Substitutions in a nanobody directed at a gene transfer agent family protein

The target is a gene transfer agent family protein from Brucellaceae: MTEVPFSQVTQPFGDADYVFALSWAGAQEWEDKTGRSLFQTFNAMVTHQDGLVSDVREIIRIALIGGGLAPTEALKLVRRYVENRPLAETIPIALTAVEAFLFGTDGEKPEKPATDE

The starting nanobody, numbered sequentially along its chain, is: EVQLVESGGGLVQPGRSLTLSCAASGFTISTYLMTWYRQAPGKQRELVAFIYYGITNYADSVKGRFTISRDNAKNSIYLQMNSLRPEDTALYYCAAAKGILDWYNGDPDYWGQGTQVTVSS

This is the structural model for those sequences.
């Protein structure tokens, strides 16, 4: 246990609130496995263009693991609450997890530049 | 007081260019998802382009003709509109969302009042 996840977001999902945290290792594994850019996938999900349905499921699964769930538990949750539900219910969860990884949370986003004006 | 103020609209001939500006006051745009929308009379509001950090996106109808940009030092975004067509005629306005969820839900935190663009022979 060597670091506190900077990308941690707690959100309702299925039956409870869960912690979603993409780690560097998780994001890199996802990109290696899929051969696609996480940045471009974020854009595709935002615009509902070129995104794969599996991207939503896999991002949520990996983020649940990064938030502390065992891999088997994360898999059960995504099967129950992503694969068996309309995708519109879970796209926002995937988006906020990726947003937090890319840009930080509200409390961890880069401090806005001091206005020099 | 938070404001978004658009400018640069006007009457232009088809094929010409315009640059719209959206200046923000009362908050800093650098961490916001900034969007240009347009609405023609009797039509639904249409997303034109957004910029969020280094990510940009465009509606298919304007891709390749319009460019969104951001100048954090001036706390402003811009919309460069090239090769204008009569169907681009609309009220153009900007909006600011604190994060992706607010934008995705169609509930930006701040809205401008708009600037009219009219493309006519």
């Amino acid at each position: 246990m060597t670091e506190v996840p900077f990308s941690q977001v707690t959100q309702p999902f299925g039956d409870a609130d869960y912690v979603f945290a993409l780690s560097w290792a998780g994001a890199q594994e996802w990109e290696d496995k899929t051969g696609r850019s996480l940045f471009q996938t974020f854009n595709a999900m935002v615009t509902h263009q070129d995104g794969l349905v599996s991207d939503v499921r896999e991002i949520i699964r990996i983020a649940l693991i990064g938030g502390g769930l065992a891999p088997t538990e994360a898999l059960k949750l995504v099967r129950r609450y992503v694969e068996n539900r309309p995708l519109a219910e879970t796209i926002p969860i995937a988006l906020t997890a990726v947003e937090a990884f890319l840009f930080g949370t509200d409390g961890e986003k880069p401090e806005k530049p001091a206005t020099d004006e | 007081e938070v404001q978004l103020v658009e400018s640069g609209g006007g009457l232009v001939q088809p094929g010409r260019s315009l640059t719209l500006s959206c200046a923000a006051s009362g908050f800093t745009i650098s961490t916001y998802l900034m969007t240009w929308y347009r609405q023609a009379p009797g039509k639904q509001r249409e997303l034109v382009a957004f910029i969020y950090y280094g990510i940009t996106n465009y509606a298919d109808s304007v891709k390749g003709r319009f460019t969104i940009s951001r100048d954090n030092a001036k706390n402003s975004i811009y919309l460069q509109m090239n090769s204008l067509r009569p169907e681009d005629t609309a009220l153009y306005y900007c909006a600011a969302a604190k994060g992706i969820l607010d934008w995705y839900n169609g509930d930006p935190d701040y809205w401008g009042q708009g600037t009219q663009v009219t493309v006519s022979s």

Nothing here is measured in the laboratory, and every structure and outcome is a computational prediction.

All told, the I29V variant is predicted to bind about as well as the starting design, which remains the reference. Neither side chain at this CDR1 position makes steady contact with the target.

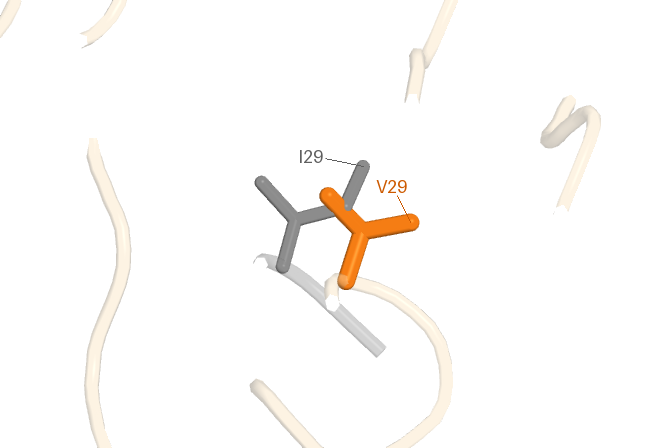
I29V, with the old side chain gray and the new one orange; target residues, otherwise blue, are too distant to appear. Dashes in these pictures mark polar contacts in a single prediction; the text counts only contacts that most of the models share.

I100K: predicted binding deteriorates sharply versus the reference. Ile100 in CDR3 rests against target Phe42, Val46, Leu95, Thr96 and Glu99, and its backbone hydrogen bonds to that glutamate. With lysine, the binder cannot be placed reliably, plausibly because this largely nonpolar patch is a poor setting for a charge.

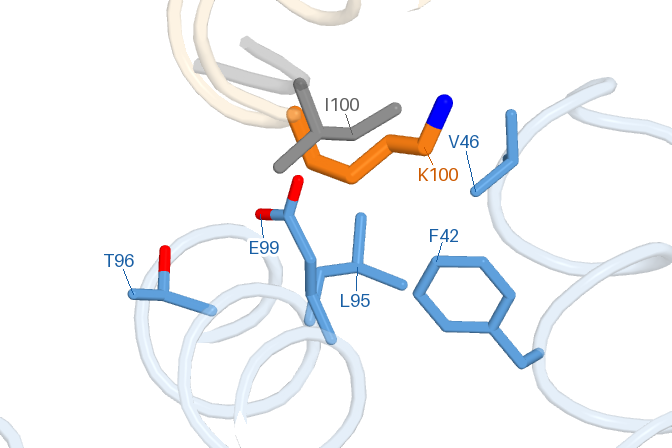
I100K with target Phe42, Val46, Leu95, Thr96 and Glu99.

Provided T56I+N57D+W103H is present, the binder's hold is expected to tighten, and this variant becomes the reference. In CDR2, position 56 trades a faint contact with target Asn43 for one with Thr47, while position 57 stays against that threonine. In CDR3, His103 gives up the tryptophan's contact with target Val46. These contacts do not explain the gain, and no single substitution can be credited.

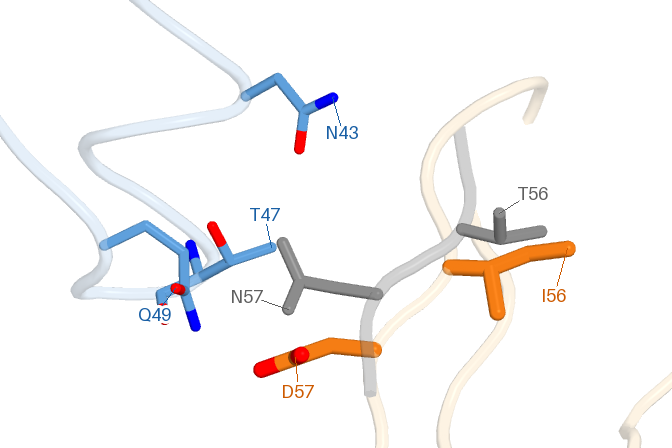
N57D and T56I with target Asn43, Thr47 and Gln49.

The Y104L variant is set against the reference, and its predicted binding is superior, so it is carried forward. The CDR3 tyrosine lies against target Ile91, Pro92 and Leu95, whereas leucine only grazes Leu95. Binder Phe50 and Ile100 also lose packing with target Val46 and Thr96, respectively. A gain despite lost contacts may mean that the bulky ring fits awkwardly here.

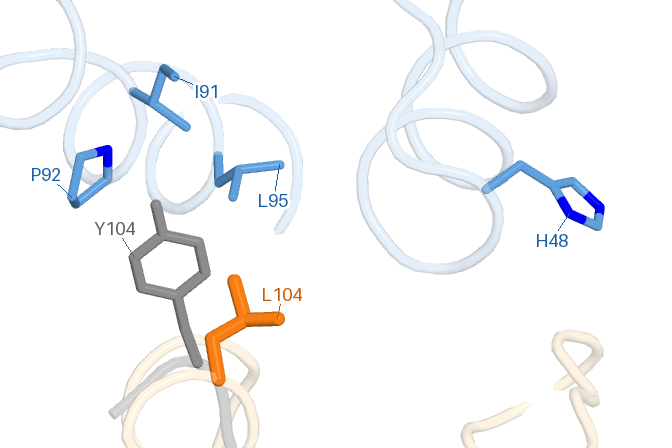
Y104L with target His48, Ile91, Pro92 and Leu95.

Overall, the L101V variant is predicted to bind much like the reference, and it is set aside. Binder Leu101 meets target Pro92 and Thr96, while the shorter valine keeps only the proline, suggesting that the threonine contact adds little.

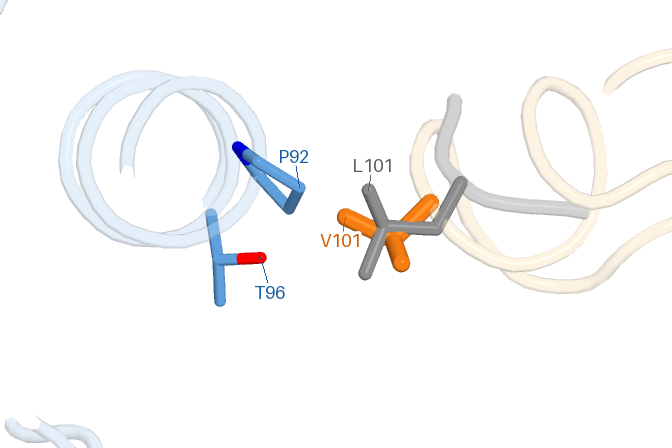
L101V with target Pro92 and Thr96.

D57N+I100V+L104Y: modelled binding falls far below the reference. The binder shifts, its Asn57 gains a hydrogen bond to target Asn43, and its Tyr104 reaches target Val46, His48, Ile91 and Leu95. Binder Val100 preserves the isoleucine's contacts and adds target Leu95. The added contacts do not account for the loss, which cannot be assigned to one substitution.

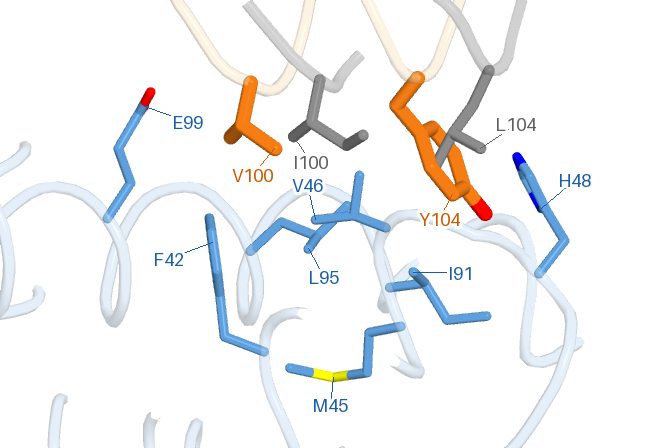
I100V and L104Y with target Phe42, Val46, His48, Ile91, Leu95 and Glu99.

With I100Y present, the binder's hold is expected to loosen. Tyrosine keeps the backbone hydrogen bond to target Glu99 and the contact with Val46, but exchanges packing against Phe42 and Glu99 for Leu95. Although binder Tyr52 picks up target Phe42, a long aromatic side chain seems to suit this patch less well than compact, branched isoleucine.

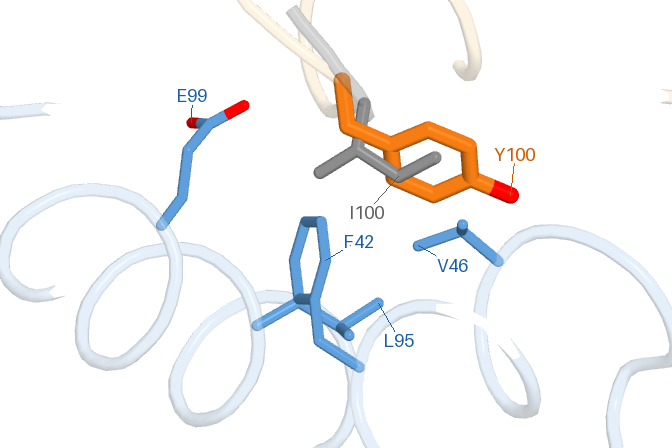
I100Y with target Phe42, Val46, Leu95 and Glu99.

Set against the reference, the D102S variant is essentially indistinguishable in predicted binding and is not retained. Neither residue at this CDR3 position steadily touches the target, consistent with the charge being dispensable.

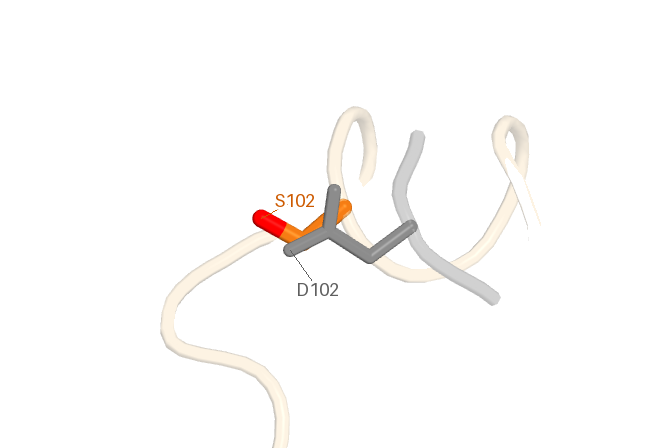
D102S, with no target residue near enough to draw.

All told, the Y52D+D57I+L101Q variant is predicted to bind far more weakly. In the reference, binder Tyr52 hydrogen bonds to target Glu99 and lies against Phe103, while binder Asp57 meets target Thr47 and binder Leu101 meets target Pro92 and Thr96. The variant has no dependable bound arrangement. Repulsion between the new aspartate and target Glu99 is one possible cause, but the substitutions cannot be separated.

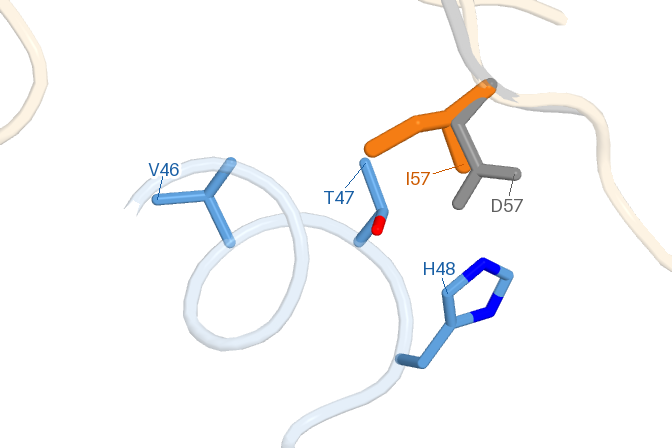
D57I, overlaid on the earlier pose, with target Val46, Thr47 and His48.

G99R: computed binding improves, giving a new reference. The CDR3 glycine only brushes target Glu99, whereas arginine reaches target Glu108, packs against it and forms a salt bridge. This charge pairing may supply the gain, although the binder also shifts and its Tyr52 loses packing with target Glu99.

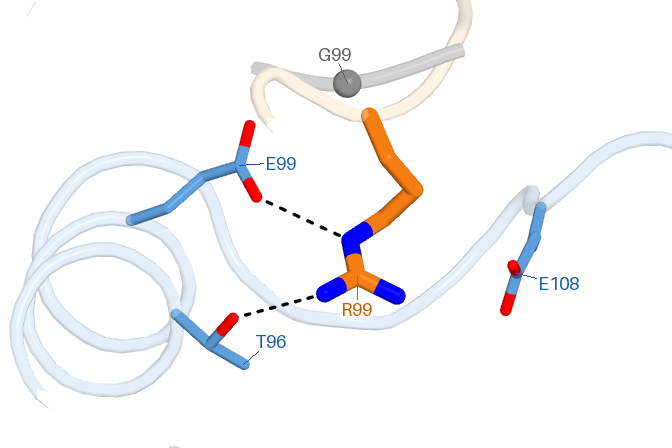
G99R, with the old binder overlaid on the new pose, beside target Thr96, Glu99 and Glu108.

Provided L33V is present, the binder's hold is predicted to tighten, and the substitution is kept. Neither side chain at this CDR1 position steadily contacts the target, but a salt bridge appears between binder Lys98 and target Asp106. The effect is presumably indirect, with the smaller valine perhaps letting CDR3 settle differently.

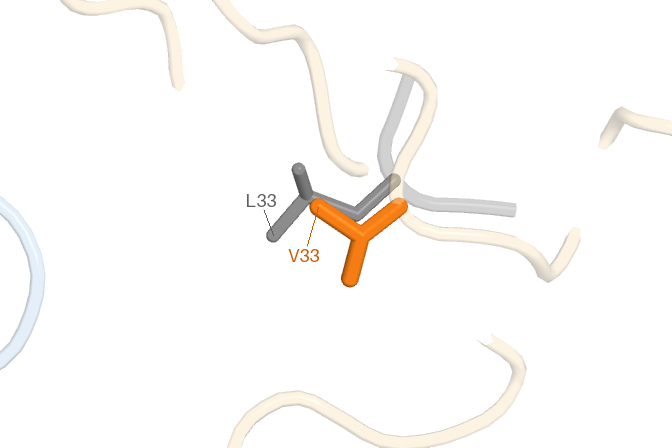
L33V, with no target residue near enough to draw.

The F50R variant is compared with the reference, and its predicted binding is greatly inferior. Binder Phe50 only skims target Val46 and Thr47, whereas arginine hydrogen bonds to the Val46 backbone and to Thr47. Meanwhile, binder Ile55 loses its contact with target Val46. The new bonds may not repay the cost of bringing a charge beside a nonpolar surface.

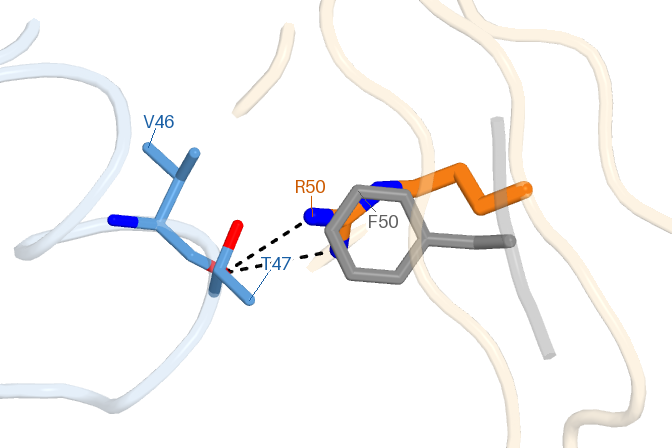
F50R with target Val46 and Thr47.

On balance, the D57N variant is predicted to bind about equally well, and the reference keeps aspartate. Both side chains rest against target Thr47, so their shared shape may matter more than charge.

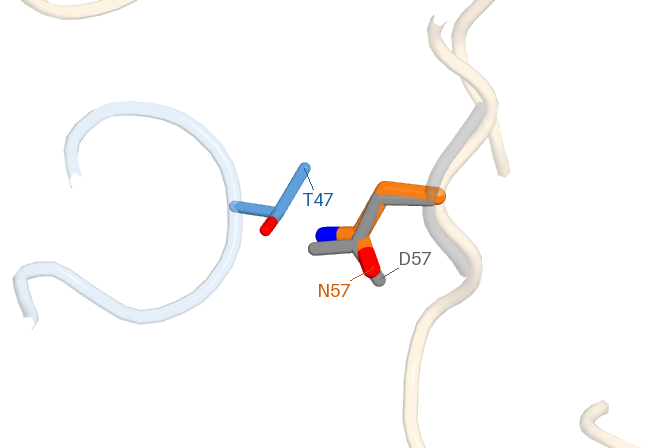
D57N with target Thr47.

F50N+I55L+D57N: predicted binding deteriorates greatly versus the reference. Binder Asn50 has no steady target contact, and binder Leu55 keeps target Phe39, Phe42 and Asn43 but loses Val46. The binder shifts, and its Lys98 no longer pairs with target Asp106. Since D57N alone is neutral and preserves its contact here, the changes at positions 50 and 55 are likelier causes, singly or together.

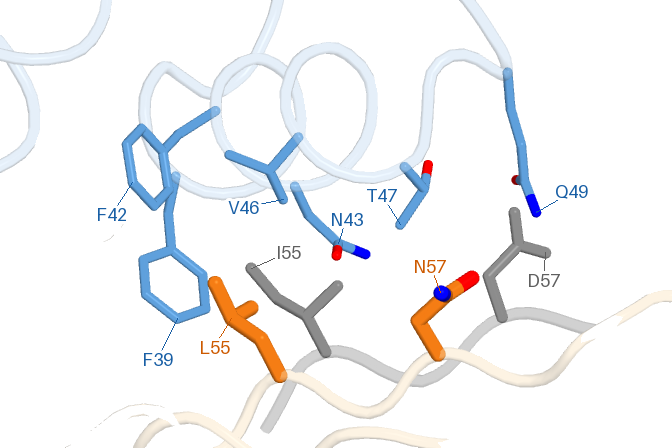
I55L and D57N with target Phe39, Phe42, Asn43, Val46 and Thr47.

With K98N present, the binder's hold is expected to stay much the same, and lysine is retained. The salt bridge to target Asp106 gives way to a glancing contact. That bridge therefore seems dispensable, and is unlikely by itself to explain the benefit of L33V.

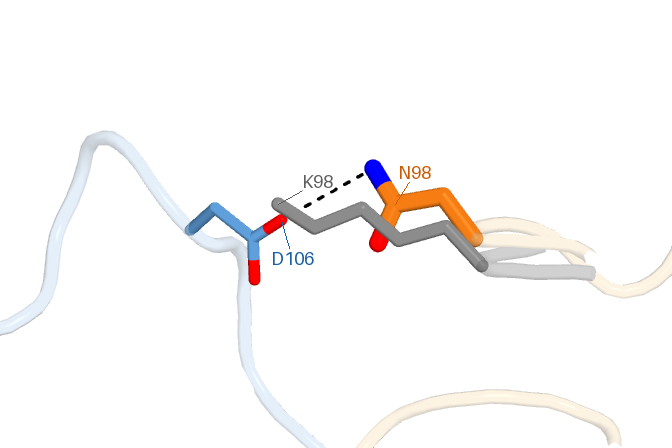
K98N with target Asp106.

Set against the reference, the L101Y variant is inferior in computed binding. Binder Leu101 now sits against target Pro92 and Leu95, whereas tyrosine merely brushes Thr96. New contacts elsewhere, including a salt bridge from binder Asp102 to target Lys112, do not appear to compensate. Since valine is tolerated, this site seems to prefer an aliphatic side chain that stays against the proline.

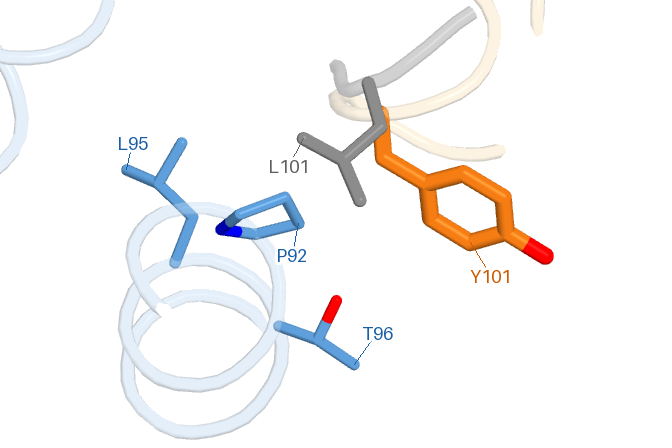
L101Y with target Pro92, Leu95 and Thr96.

All told, the D57N+A97S+L104Y variant is predicted to bind much more weakly. Binder position 57 still meets target Thr47, and position 97 has no steady contact before or after. Binder Leu104, by now against target Val46, gives way to a tyrosine against target His48, Ile91 and Leu95. The binder shifts, its Ile55 loses target Val46, and its Lys98 loses the salt bridge. The earlier benefit of Y104L points toward the tyrosine, though A97S may contribute.

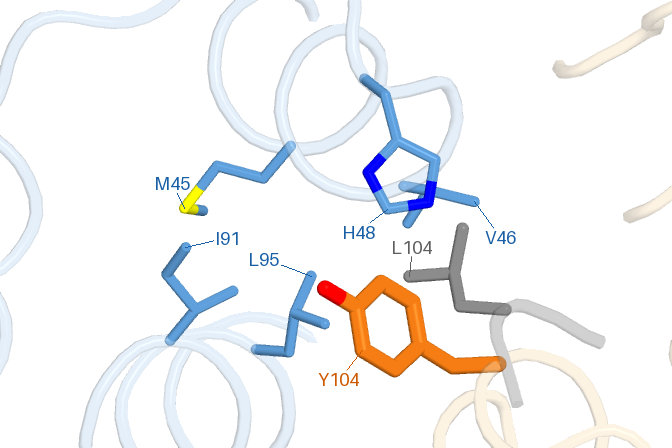
L104Y with target Met45, Val46, His48, Ile91 and Leu95.

Y53S+I100F+L104N: modelled binding drops steeply versus the reference. Before substitution, binder Tyr53 lies against target Phe103, and binder Ile100 and Leu104 share target Val46. Afterward, no reliable complex emerges. Small polar residues at 53 and 104 may remove nonpolar packing, and phenylalanine may fit position 100 poorly, as tyrosine seems to, but their separate effects are unknown.

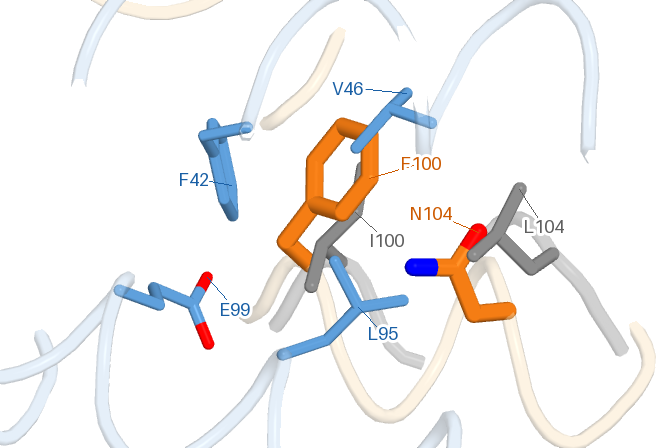
I100F and L104N with target Phe42, Val46, Leu95 and Glu99.

The best design carries L33V+T56I+N57D+G99R+W103H+Y104L, has a confidently modelled interface, and is predicted to bind far better than the start: EVQLVESGGGLVQPGRSLTLSCAASGFTISTYVMTWYRQAPGKQRELVAFIYYGIIDYADSVKGRFTISRDNAKNSIYLQMNSLRPEDTALYYCAAAKRILDHLNGDPDYWGQGTQVTVSS

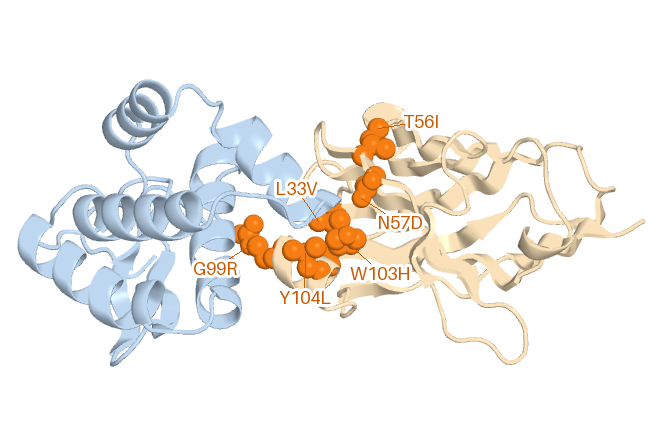
The final complex, with the target pale blue, the binder pale orange and side chains that differ from the start as orange spheres.

The predictions favor a binder that covers the target's nonpolar helical surface with moderately sized aliphatic side chains. Binder Ile100 meets target Phe42 and Val46 while its backbone hydrogen bonds to target Glu99, and binder Ile55 spans target Phe39, Phe42, Asn43 and Val46. Binder Leu104 also meets target Val46, and binder Leu101, where valine is tolerated, covers target Pro92 and Leu95. Aromatic rings have a place at binder Tyr52 and Tyr53, both against target Phe103, with the former also hydrogen bonding to target Glu99, although these tyrosines and Ile55 are never varied alone. Around this core, the predictions favor binder Val33 and Arg99, though the arginine's salt bridge is not among the final design's main contacts, and they accept aspartate or asparagine at 57 and lysine or asparagine at 98.

The predictions disfavor lysine at binder position 100, arginine in place of Phe50, and tyrosine at 100, 101 or 104. On this target, an extra hydrogen bond or salt bridge appears to be a poor exchange for well-fitted nonpolar packing.